# Shaping a nanobody against a DUF4402 protein

The target was a DUF4402 domain-containing protein from the bacterium Micavibrio aeruginosavorus. The site considered here consisted mostly of strands, with a few loop residues alongside.

Target sequence: MMKSDKALLLAGGMLMSLTLAPLRAAAQTIDCNLPLVFGTLLSCPGAGSVTVTPSNGRSTTGCVTAIPGAFSRGVCLVQSVSSSATGADMVQISAPASVVLNGPGGATMVIDQFNVGTDAGGVQYTVTAGGAATAPIGARLNIQSGQAAGSYSGSYTINANYQ

Starting nanobody: QVQLVESGGGSVQAGGSLRLSCVASGDTSSINEMGWFRQAPGKEREGVAALLDGDIYTYYADSVKGRFTVSLDNAKNTVYLQMNSLKPEDTALYYCAARGGNTFYRKHPEKYDYWGQGTQVTVSA

Predicted structure:
Amino acid sequence: MMKSDKALLLAGGMLMSLTLAPLRAAAQTIDCNLPLVFGTLLSCPGAGSVTVTPSNGRSTTGCVTAIPGAFSRGVCLVQSVSSSATGADMVQISAPASVVLNGPGGATMVIDQFNVGTDAGGVQYTVTAGGAATAPIGARLNIQSGQAAGSYSGSYTINANYQ
Amino acid sequence: QVQLVESGGGSVQAGGSLRLSCVASGDTSSINEMGWFRQAPGKEREGVAALLDGDIYTYYADSVKGRFTVSLDNAKNTVYLQMNSLKPEDTALYYCAARGGNTFYRKHPEKYDYWGQGTQVTVSA
Repeated sequence: MMKSDKALLLAGGMLMSLTLAPLRAAAQTIDCNLPLVFGTLLSCPGAGSVTVTPSNGRSTTGCVTAIPGAFSRGVCLVQSVSSSATGADMVQISAPASVVLNGPGGATMVIDQFNVGTDAGGVQYTVTAGGAATAPIGARLNIQSGQAAGSYSGSYTINANYQ
Repeated sequence: QVQLVESGGGSVQAGGSLRLSCVASGDTSSINEMGWFRQAPGKEREGVAALLDGDIYTYYADSVKGRFTVSLDNAKNTVYLQMNSLKPEDTALYYCAARGGNTFYRKHPEKYDYWGQGTQVTVSA
């Protein structure tokens, strides 16, 4: 059985930041309360990237500087759906391969390299009946040469595949 | 080892309020779930409220939703339980509990590793 919740992404271009609230579907066993936030960034003419890790680290490559301030890994809560009093659920958490963020004037950025659970990704969860687990989420934000300044936002879908 | 010390219990009339505190000390770096349980005479210990993964997620038993609030002061390693609109059925010994690991058990006391000694809350009709 697959359960889904939508989580909002935050990314900033030059001299900006966004605050997003998580999007929730009705009555879910997965609940994403903490949005993935890359923070406020300064770019230069070249390309670069910003990575936020599931362990809540942030690093940059190339032509981008992260302004000190708020950034955050995403966090989702995965709950047991077992009807057995002693049962447990094996849950595979998956994120999309990539997501497009939209900004001013039709400008876009791409987020990819999602990692769930650990900085290496690929985490399966055993959730005992009546239990829950958090799944932290990291990803890479790609910033192109000449990236338009402005506020960029979007959403991504996290799926819980119960075995 | 983690030590948990509760305070703030006492006697109050129905409709009143109390604030419980739980101070954690020792090696708290591995703790990722802290919460409150209660046990009334003749009843099993039940989960009341919990903080999961710091304060990112909260849990409340249905019987206390809207009346009780759990919160965290990270600087003091202290979890609070604000209890408003108290009822005689809230009378119980209240325990602070904590656990580590990557799975949260909110209402399953057998899964918690560390326990306080408890603080009595008595609500008169």

On the target, the strand portion of the site comprised Asp31 to Asn33, Val75 to Leu77, Gln79, Thr126 to Thr128, and Ala132 to Thr134. Loops supplied Arg73 and the short run of Ala129, Gly130 and Gly131. Residues are numbered sequentially along each chain, without an antibody numbering scheme.

All structures and binding effects described here are model predictions, and experiments might show something different. Each mutant was built on the best design so far, called the parent sequence, and compared with it.

## The binder's CDR2 and CDR3 loops

The first mutant, Y105N/H108K, replaced two rings in CDR3, the nanobody's third binding loop, with a small amide and a flexible cation. The starting design could not be placed reliably on the target, so neither original residue had known partners. Predicted binding was weaker, and the pair was dropped. The mutant's placement was also uncertain, leaving no contacts to explain the result.

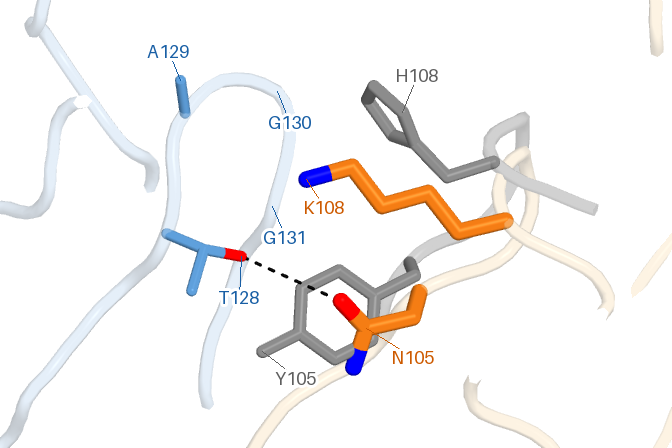
Binder mutations Y105N/H108K near target Thr128 to Gly131, with old side chains in gray, new ones in orange and target residues in blue. Throughout, dashed lines are the polar contacts of just the one model drawn; a bond that most other predictions lack is treated as absent in the text.

L52I/Y57R acted on CDR2, shifting the branch point of one aliphatic side chain and exchanging a tyrosine for a positively charged arginine. What binder Leu52 and Tyr57 touched was unresolved. Computed binding went down. No dependable pose emerged, and either mutation could have been responsible.

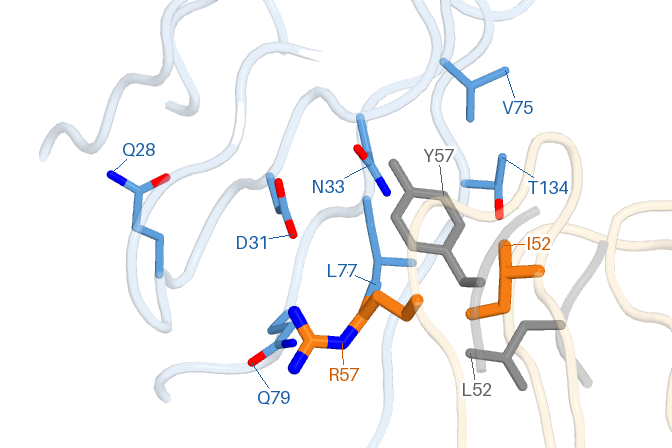
Binder mutations L52I/Y57R with target residues including Asp31, Asn33, Val75 and Leu77.

Y57N/F104L removed an aromatic ring from each of CDR2 and CDR3, again at positions without assigned contacts. The pair was expected to hurt. Asparagine and leucine offer less flat surface for packing, which may have mattered, but the modelled complex was too uncertain to confirm this.

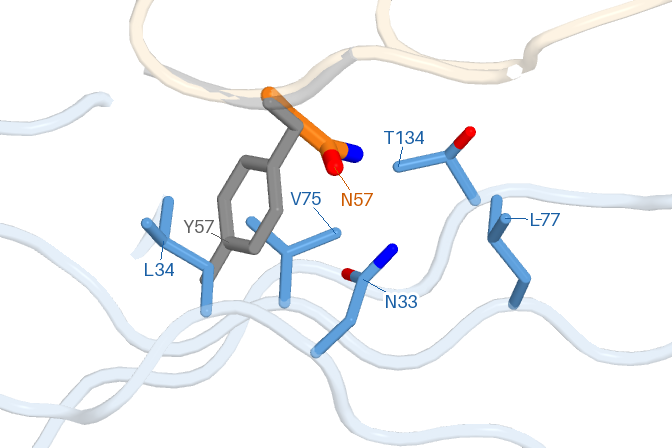
Y57N beside target Asn33, Val75, Leu77 and Thr134, with the old binder laid onto the new pose.

In T103V/R106N, a CDR3 threonine traded its hydroxyl for a methyl group, and an arginine in the same loop became a short, neutral amide. Their original partners were unknown. This mutant had weaker predicted binding than the parent sequence. Its orientation stayed ambiguous, so the loss could not be traced to any interaction.

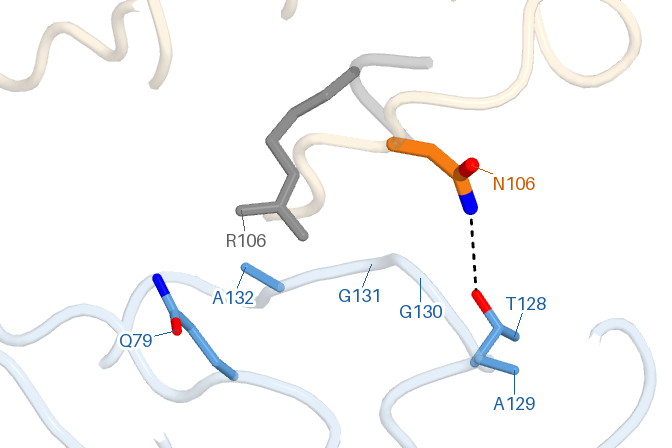
Binder mutation R106N with target Gln79 and Thr128 to Ala132.

Y57G/F104Y deleted the side chain at CDR2 position 57 and added a hydroxyl to the ring at CDR3 position 104, neither of which had a defined place on the target. Computed binding fell. Glycine can loosen a loop and an extra hydroxyl can be costly to bury, although without a trustworthy pose both remained conjectures.

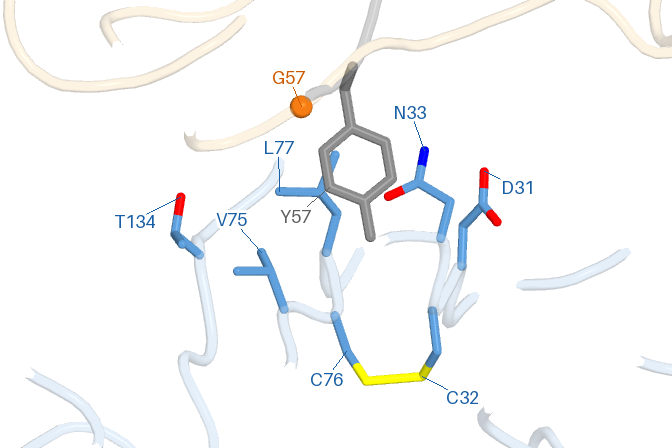
Binder mutation Y57G with target Asp31 to Asn33, Val75 to Leu77, and Thr134.

D53T/Y57E effectively moved a negative charge along CDR2, from position 53 to position 57, at the expense of the tyrosine ring. No contacts could be assigned to the old residues. The exchange was expected to hurt binding, and the mutant offered no clear interface from which to learn why.

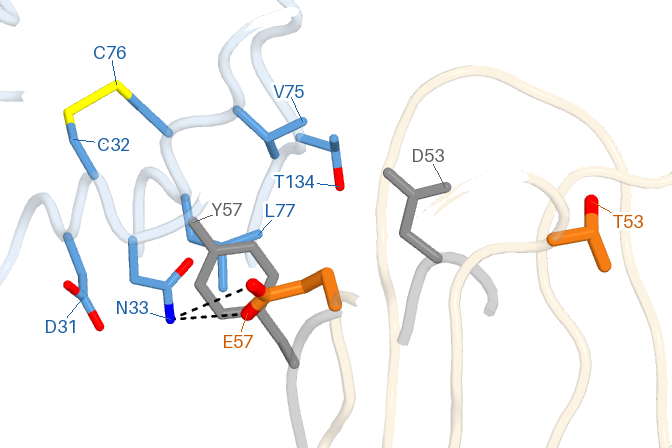
Binder mutations D53T/Y57E with target residues including Asp31, Asn33, Leu77 and Thr134.

D53S/I56N put neutral polar side chains in place of an acid and a hydrophobic residue in CDR2, both without established partners. Predicted binding came out weaker. Placement on the target was still unreliable, and the starting design remained the parent sequence.

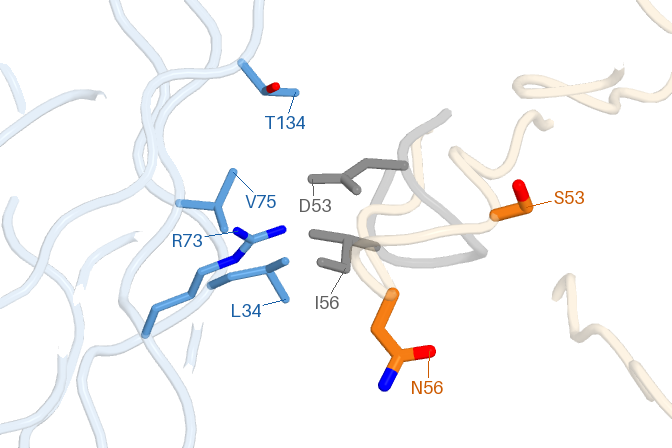
Binder mutations D53S/I56N with target Leu34, Arg73, Val75 and Thr134.

L52T/F104L shrank two hydrophobic side chains of undetermined role, one in CDR2 and one in CDR3. Computed binding went down with this pair. Reduced nonpolar surface was a possible cause, but there was no settled pose to support the idea.

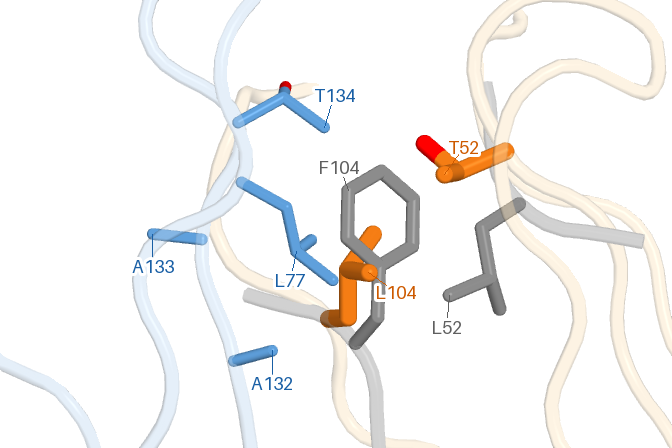
Binder mutations L52T/F104L with target Leu77 and Ala132 to Thr134.

N102Q/H108Q introduced two glutamines into CDR3, lengthening one amide and replacing an imidazole ring. Neither old residue had identifiable contacts. Predicted binding was stronger, and this mutant became the parent sequence. The nanobody now had a pose that could be interpreted: its Gln108 formed a hydrogen bond to the backbone of target Ala129, while its Gln102 only grazed target Tyr125, Ala132 and Ala133. A flexible amide plausibly suited the accessible backbone of an alanine and glycine loop, though the contributions of the two mutations were not separated.

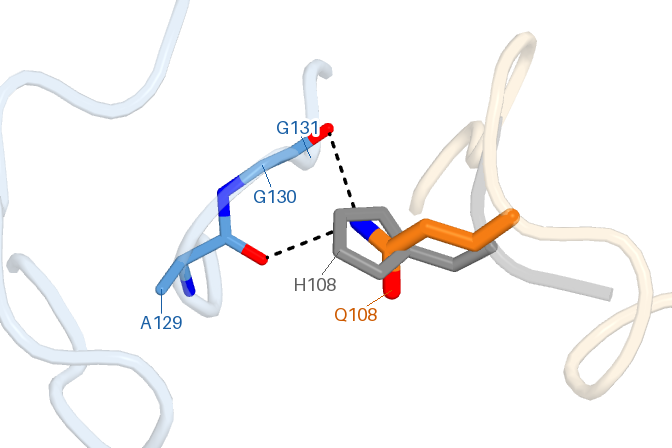
Binder mutation H108Q with target Ala129, Gly130 and Gly131.

## Along the target's strands

Y57F/R106Q altered a polar group in each of CDR2 and CDR3. Binder Tyr57 had hydrogen-bonded to the backbone of target Asp31, Asn33, Val75 and Leu77, and rested against Asp31, Asn33, Cys76, Leu77 and Thr134. Binder Arg106 had hydrogen-bonded to target Gln79. Computed binding went down sharply, so the parent sequence was kept. The mutant no longer held a reliable pose. Phenylalanine lacks the tyrosine hydroxyl and glutamine has less reach than arginine, so two anchors may have been lost together.

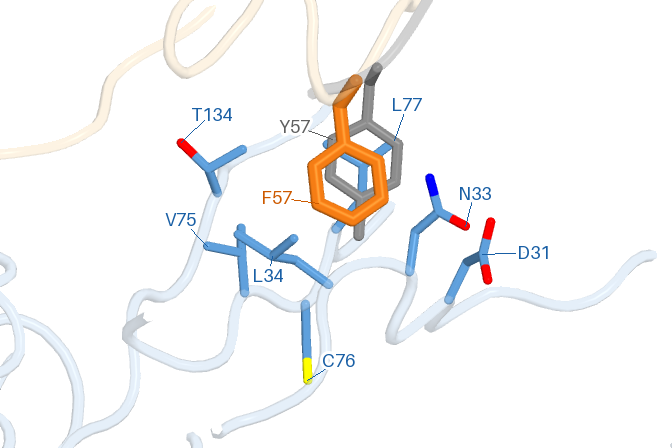
Binder mutation Y57F with target Asp31, Asn33, Leu34, Val75 to Leu77, and Thr134.

T28I/T103I turned two threonines into isoleucines. Binder Thr28, in CDR1, had no persistent contact with the target, while Thr103, in CDR3, lightly brushed target Thr126, Thr128, Gly131 and Ala132. The pair was expected to help, and both mutations were carried forward. Ile103 settled against target Gly131, although binder Phe104 lost its packing with target Ala132. Because glycine has no side chain, a larger hydrophobic group can lie directly on its backbone. That fit may explain the gain, but an indirect contribution from Ile28 could not be excluded.

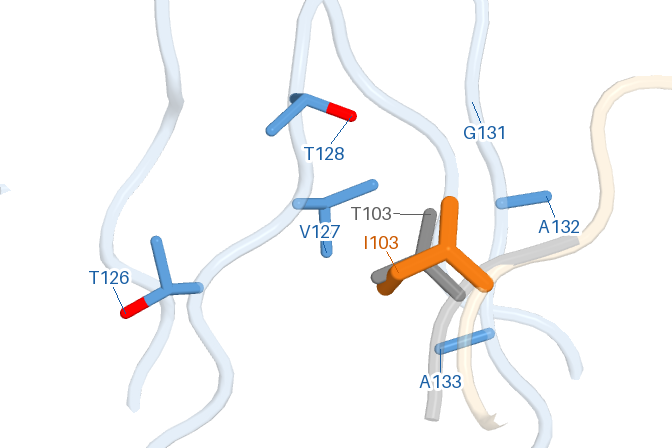
Binder mutation T103I with target Thr126 to Thr128 and Gly131 to Ala133.

S29F/Y57F placed phenylalanine at binder Ser29, a CDR1 residue with no lasting target contact, and at Tyr57, which bonded to the backbone of two target strands. Predicted binding was weaker. Phe57 still lay against those strands, but the hydrogen bonds were gone. Elsewhere, binder Asp53 lost its bond to target Thr134 and binder Phe104 its packing with target Ala133, while binder Leu52 gained contact with target Leu77. The likely lesson was that ring packing did not make up for the missing hydroxyl.

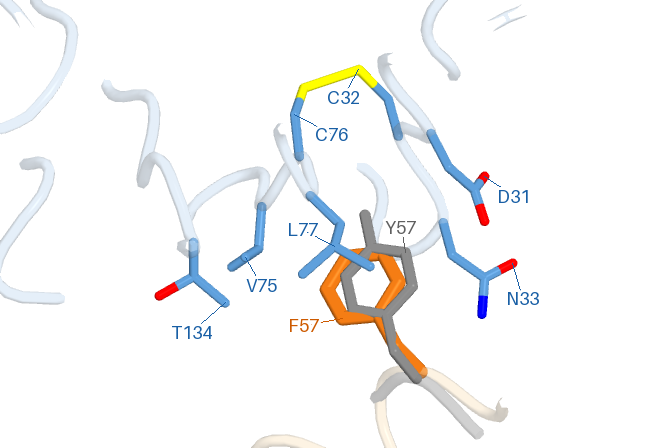
Binder mutation Y57F among target Asp31 to Asn33, Val75 to Leu77, and Thr134.

## Around the target's glycine loop and flanking threonines

D53W/Q108T enlarged a CDR2 side chain and shortened one in CDR3. Binder Asp53 had packed against target Thr134 and hydrogen-bonded to it, and in this parent sequence Gln108 bonded to the backbone of target Gly130. The combination was expected to hurt badly. With the mutant's placement uncertain, no new contacts could be read. Tryptophan may have been too bulky for a spot occupied by a small hydrogen bond acceptor, and threonine may have been too short to reach the loop.

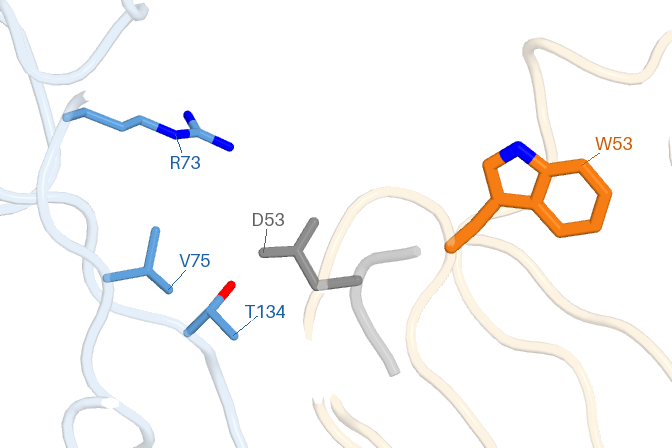
D53W near target Arg73, Val75 and Thr134, with the mutant binder laid onto the earlier design's pose.

F104L/Y105F changed neighboring aromatics in CDR3. Binder Phe104 had shared a backbone-to-backbone hydrogen bond with target Ala132 and leaned on Ala133 and Thr134. Binder Tyr105 had bonded to target Thr128 and lain against Gly131. Predicted binding was far weaker, and the pose became unreliable. Leucine can make the same backbone bond in principle, but the ring may have helped hold it in register. Removing the Tyr105 hydroxyl probably also cost the bond to Thr128.

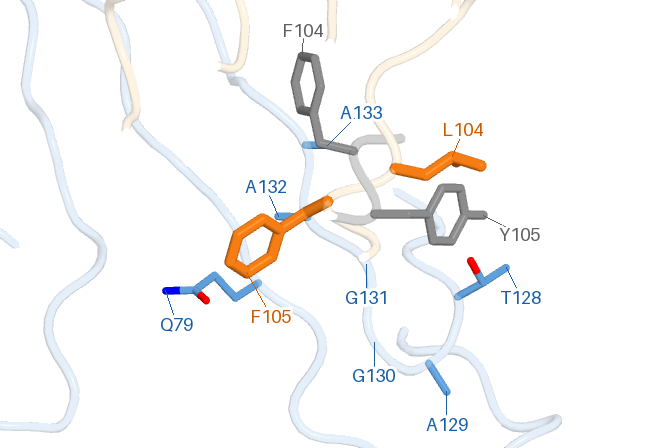
F104L/Y105F near target Gln79 and Thr128 to Ala133, with the mutant binder laid onto the earlier design's pose.

## The center of the interface and its surroundings

Y57F/K107N took the hydroxyl from binder Tyr57, still bonded to the target's strand backbone, and the charge from CDR3 Lys107, which had no consistent target partner. Computed binding went down. Phe57 kept the packing without the hydrogen bonds, and Asn107 was as uninvolved as the lysine had been. This was the clearest suggestion that the hydroxyl mattered, although the change in charge could also have played a part.

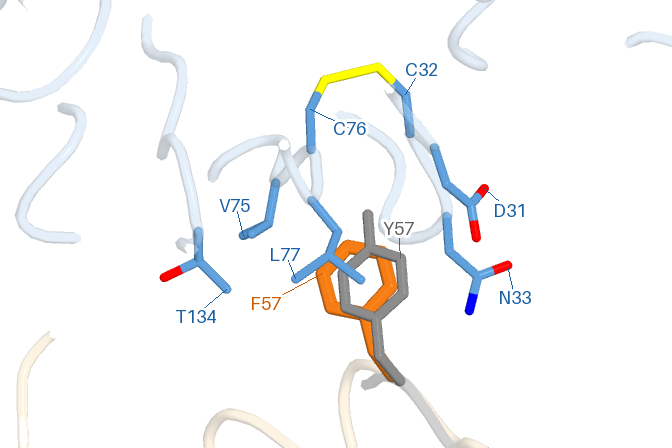
Binder mutation Y57F with target residues including Asp31, Asn33, Val75 and Leu77.

S29F/E33N added a ring and removed a negative charge in CDR1, where neither binder Ser29 nor Glu33 made regular contact with the target. Computed binding went up, making this the new parent sequence. Neither new residue engaged the target. In fact, binder Ile56 lost a backbone hydrogen bond to target Asn33 and its packing with Leu34, and binder Gln108 lost its bond to target Gly130. The contacts therefore did not explain the gain. An effect on loop shape or overall charge was possible, and since S29F had also appeared in a rejected mutant, it could not be assumed to help on its own.

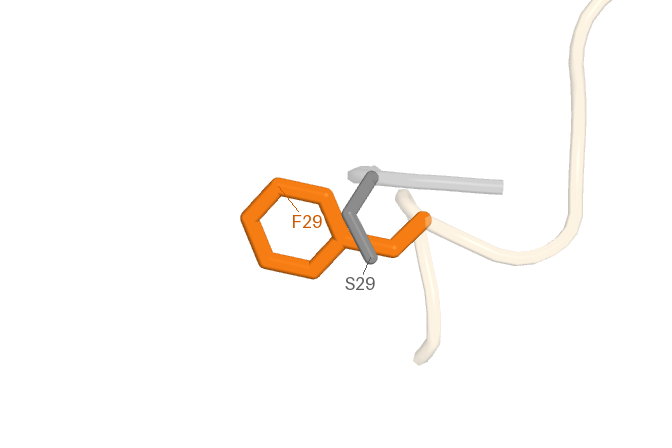
Binder mutation S29F, with no target residue close enough to be drawn.

L52V/R106K made one conservative exchange in CDR2 and another in CDR3. Binder Leu52 had only skimmed target Leu77 and Ala132, while Arg106 hydrogen-bonded to target Gln79. Predicted binding was much weaker, with no dependable pose remaining. Lysine kept the positive charge, so the reach and hydrogen-bonding geometry of arginine may have been what counted. Alternatively, the shorter, beta-branched valine may have disturbed CDR2.

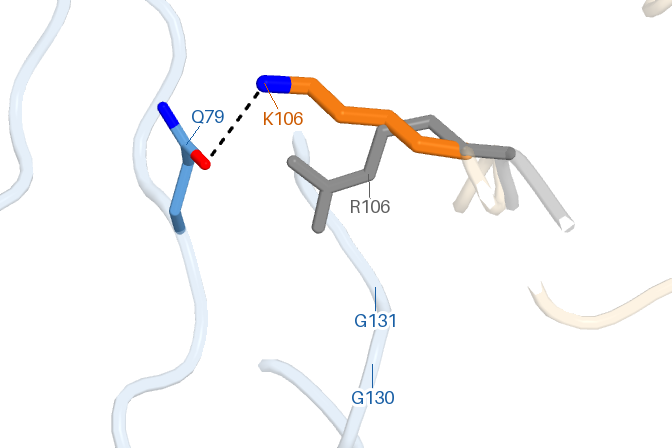
Binder mutation R106K with target Gln79, Gly130 and Gly131.

Y57F/I103R combined removal of the CDR2 tyrosine hydroxyl with a long, charged side chain in CDR3. Binder Tyr57 had retained its bonds to the strand backbone, and Ile103 by now rested on target Val127 as well as Gly131. Computed binding dropped steeply, and the mutant could not be placed with confidence. The loss exceeded those of the mutants that paired Y57F with a noncontacting position, suggesting that arginine fitted this small nonpolar patch poorly.

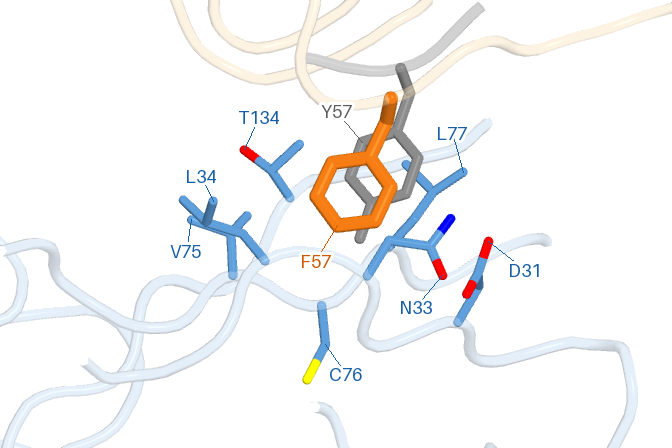
Binder mutation Y57F beside target Asp31, Asn33, Leu34, Val75 to Leu77, and Thr134.

## The whole interface

The best design overall carried T28I/S29F/E33N/N102Q/T103I/H108Q. Its predicted binding was far stronger than that of the starting nanobody, and its interface was modelled with moderate confidence.

Final nanobody: QVQLVESGGGSVQAGGSLRLSCVASGDIFSINNMGWFRQAPGKEREGVAALLDGDIYTYYADSVKGRFTVSLDNAKNTVYLQMNSLKPEDTALYYCAARGGQIFYRKQPEKYDYWGQGTQVTVSA

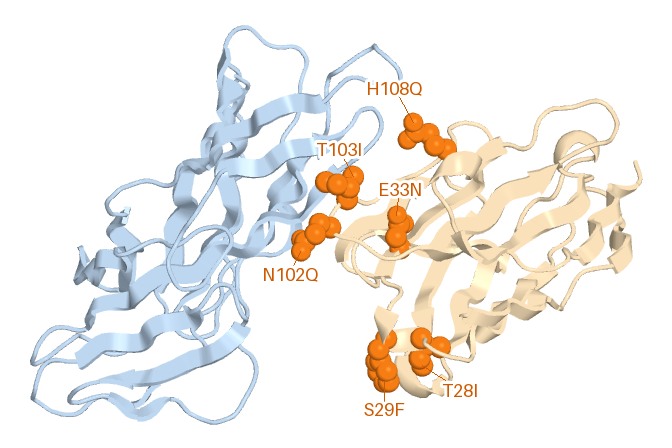
The whole final complex, with the target in pale blue, the binder in pale orange and side chains that differ from the start as orange spheres.

Against this target, the predictions favored a binder that combined close packing with hydrogen bonds to backbone and to neutral polar side chains. In CDR2, that meant tyrosine at position 57 to bridge the target strands bearing Asp31 and Val75, a small acceptor such as Asp53 for target Thr134, and hydrophobic Ile56 against target Val75. In CDR3, it meant aliphatic Ile103 on target Val127 and Gly131, aromatic Phe104 along target Ala132 to Thr134, Tyr105 bonded to target Thr128, and Arg106 reaching target Gln79. The two CDR3 glutamines and the CDR1 mutations belonged to favored mutants, although they were not among the final interface's main contacts.

The predictions disfavored mutants that stripped the hydroxyl from binder position 57 or 105, put bulk at 53 or charge at 103, removed the ring at 104, or replaced Leu52 or Arg106, even conservatively. Because every mutation was tested with a partner, each of these preferences remains an inference from paired changes.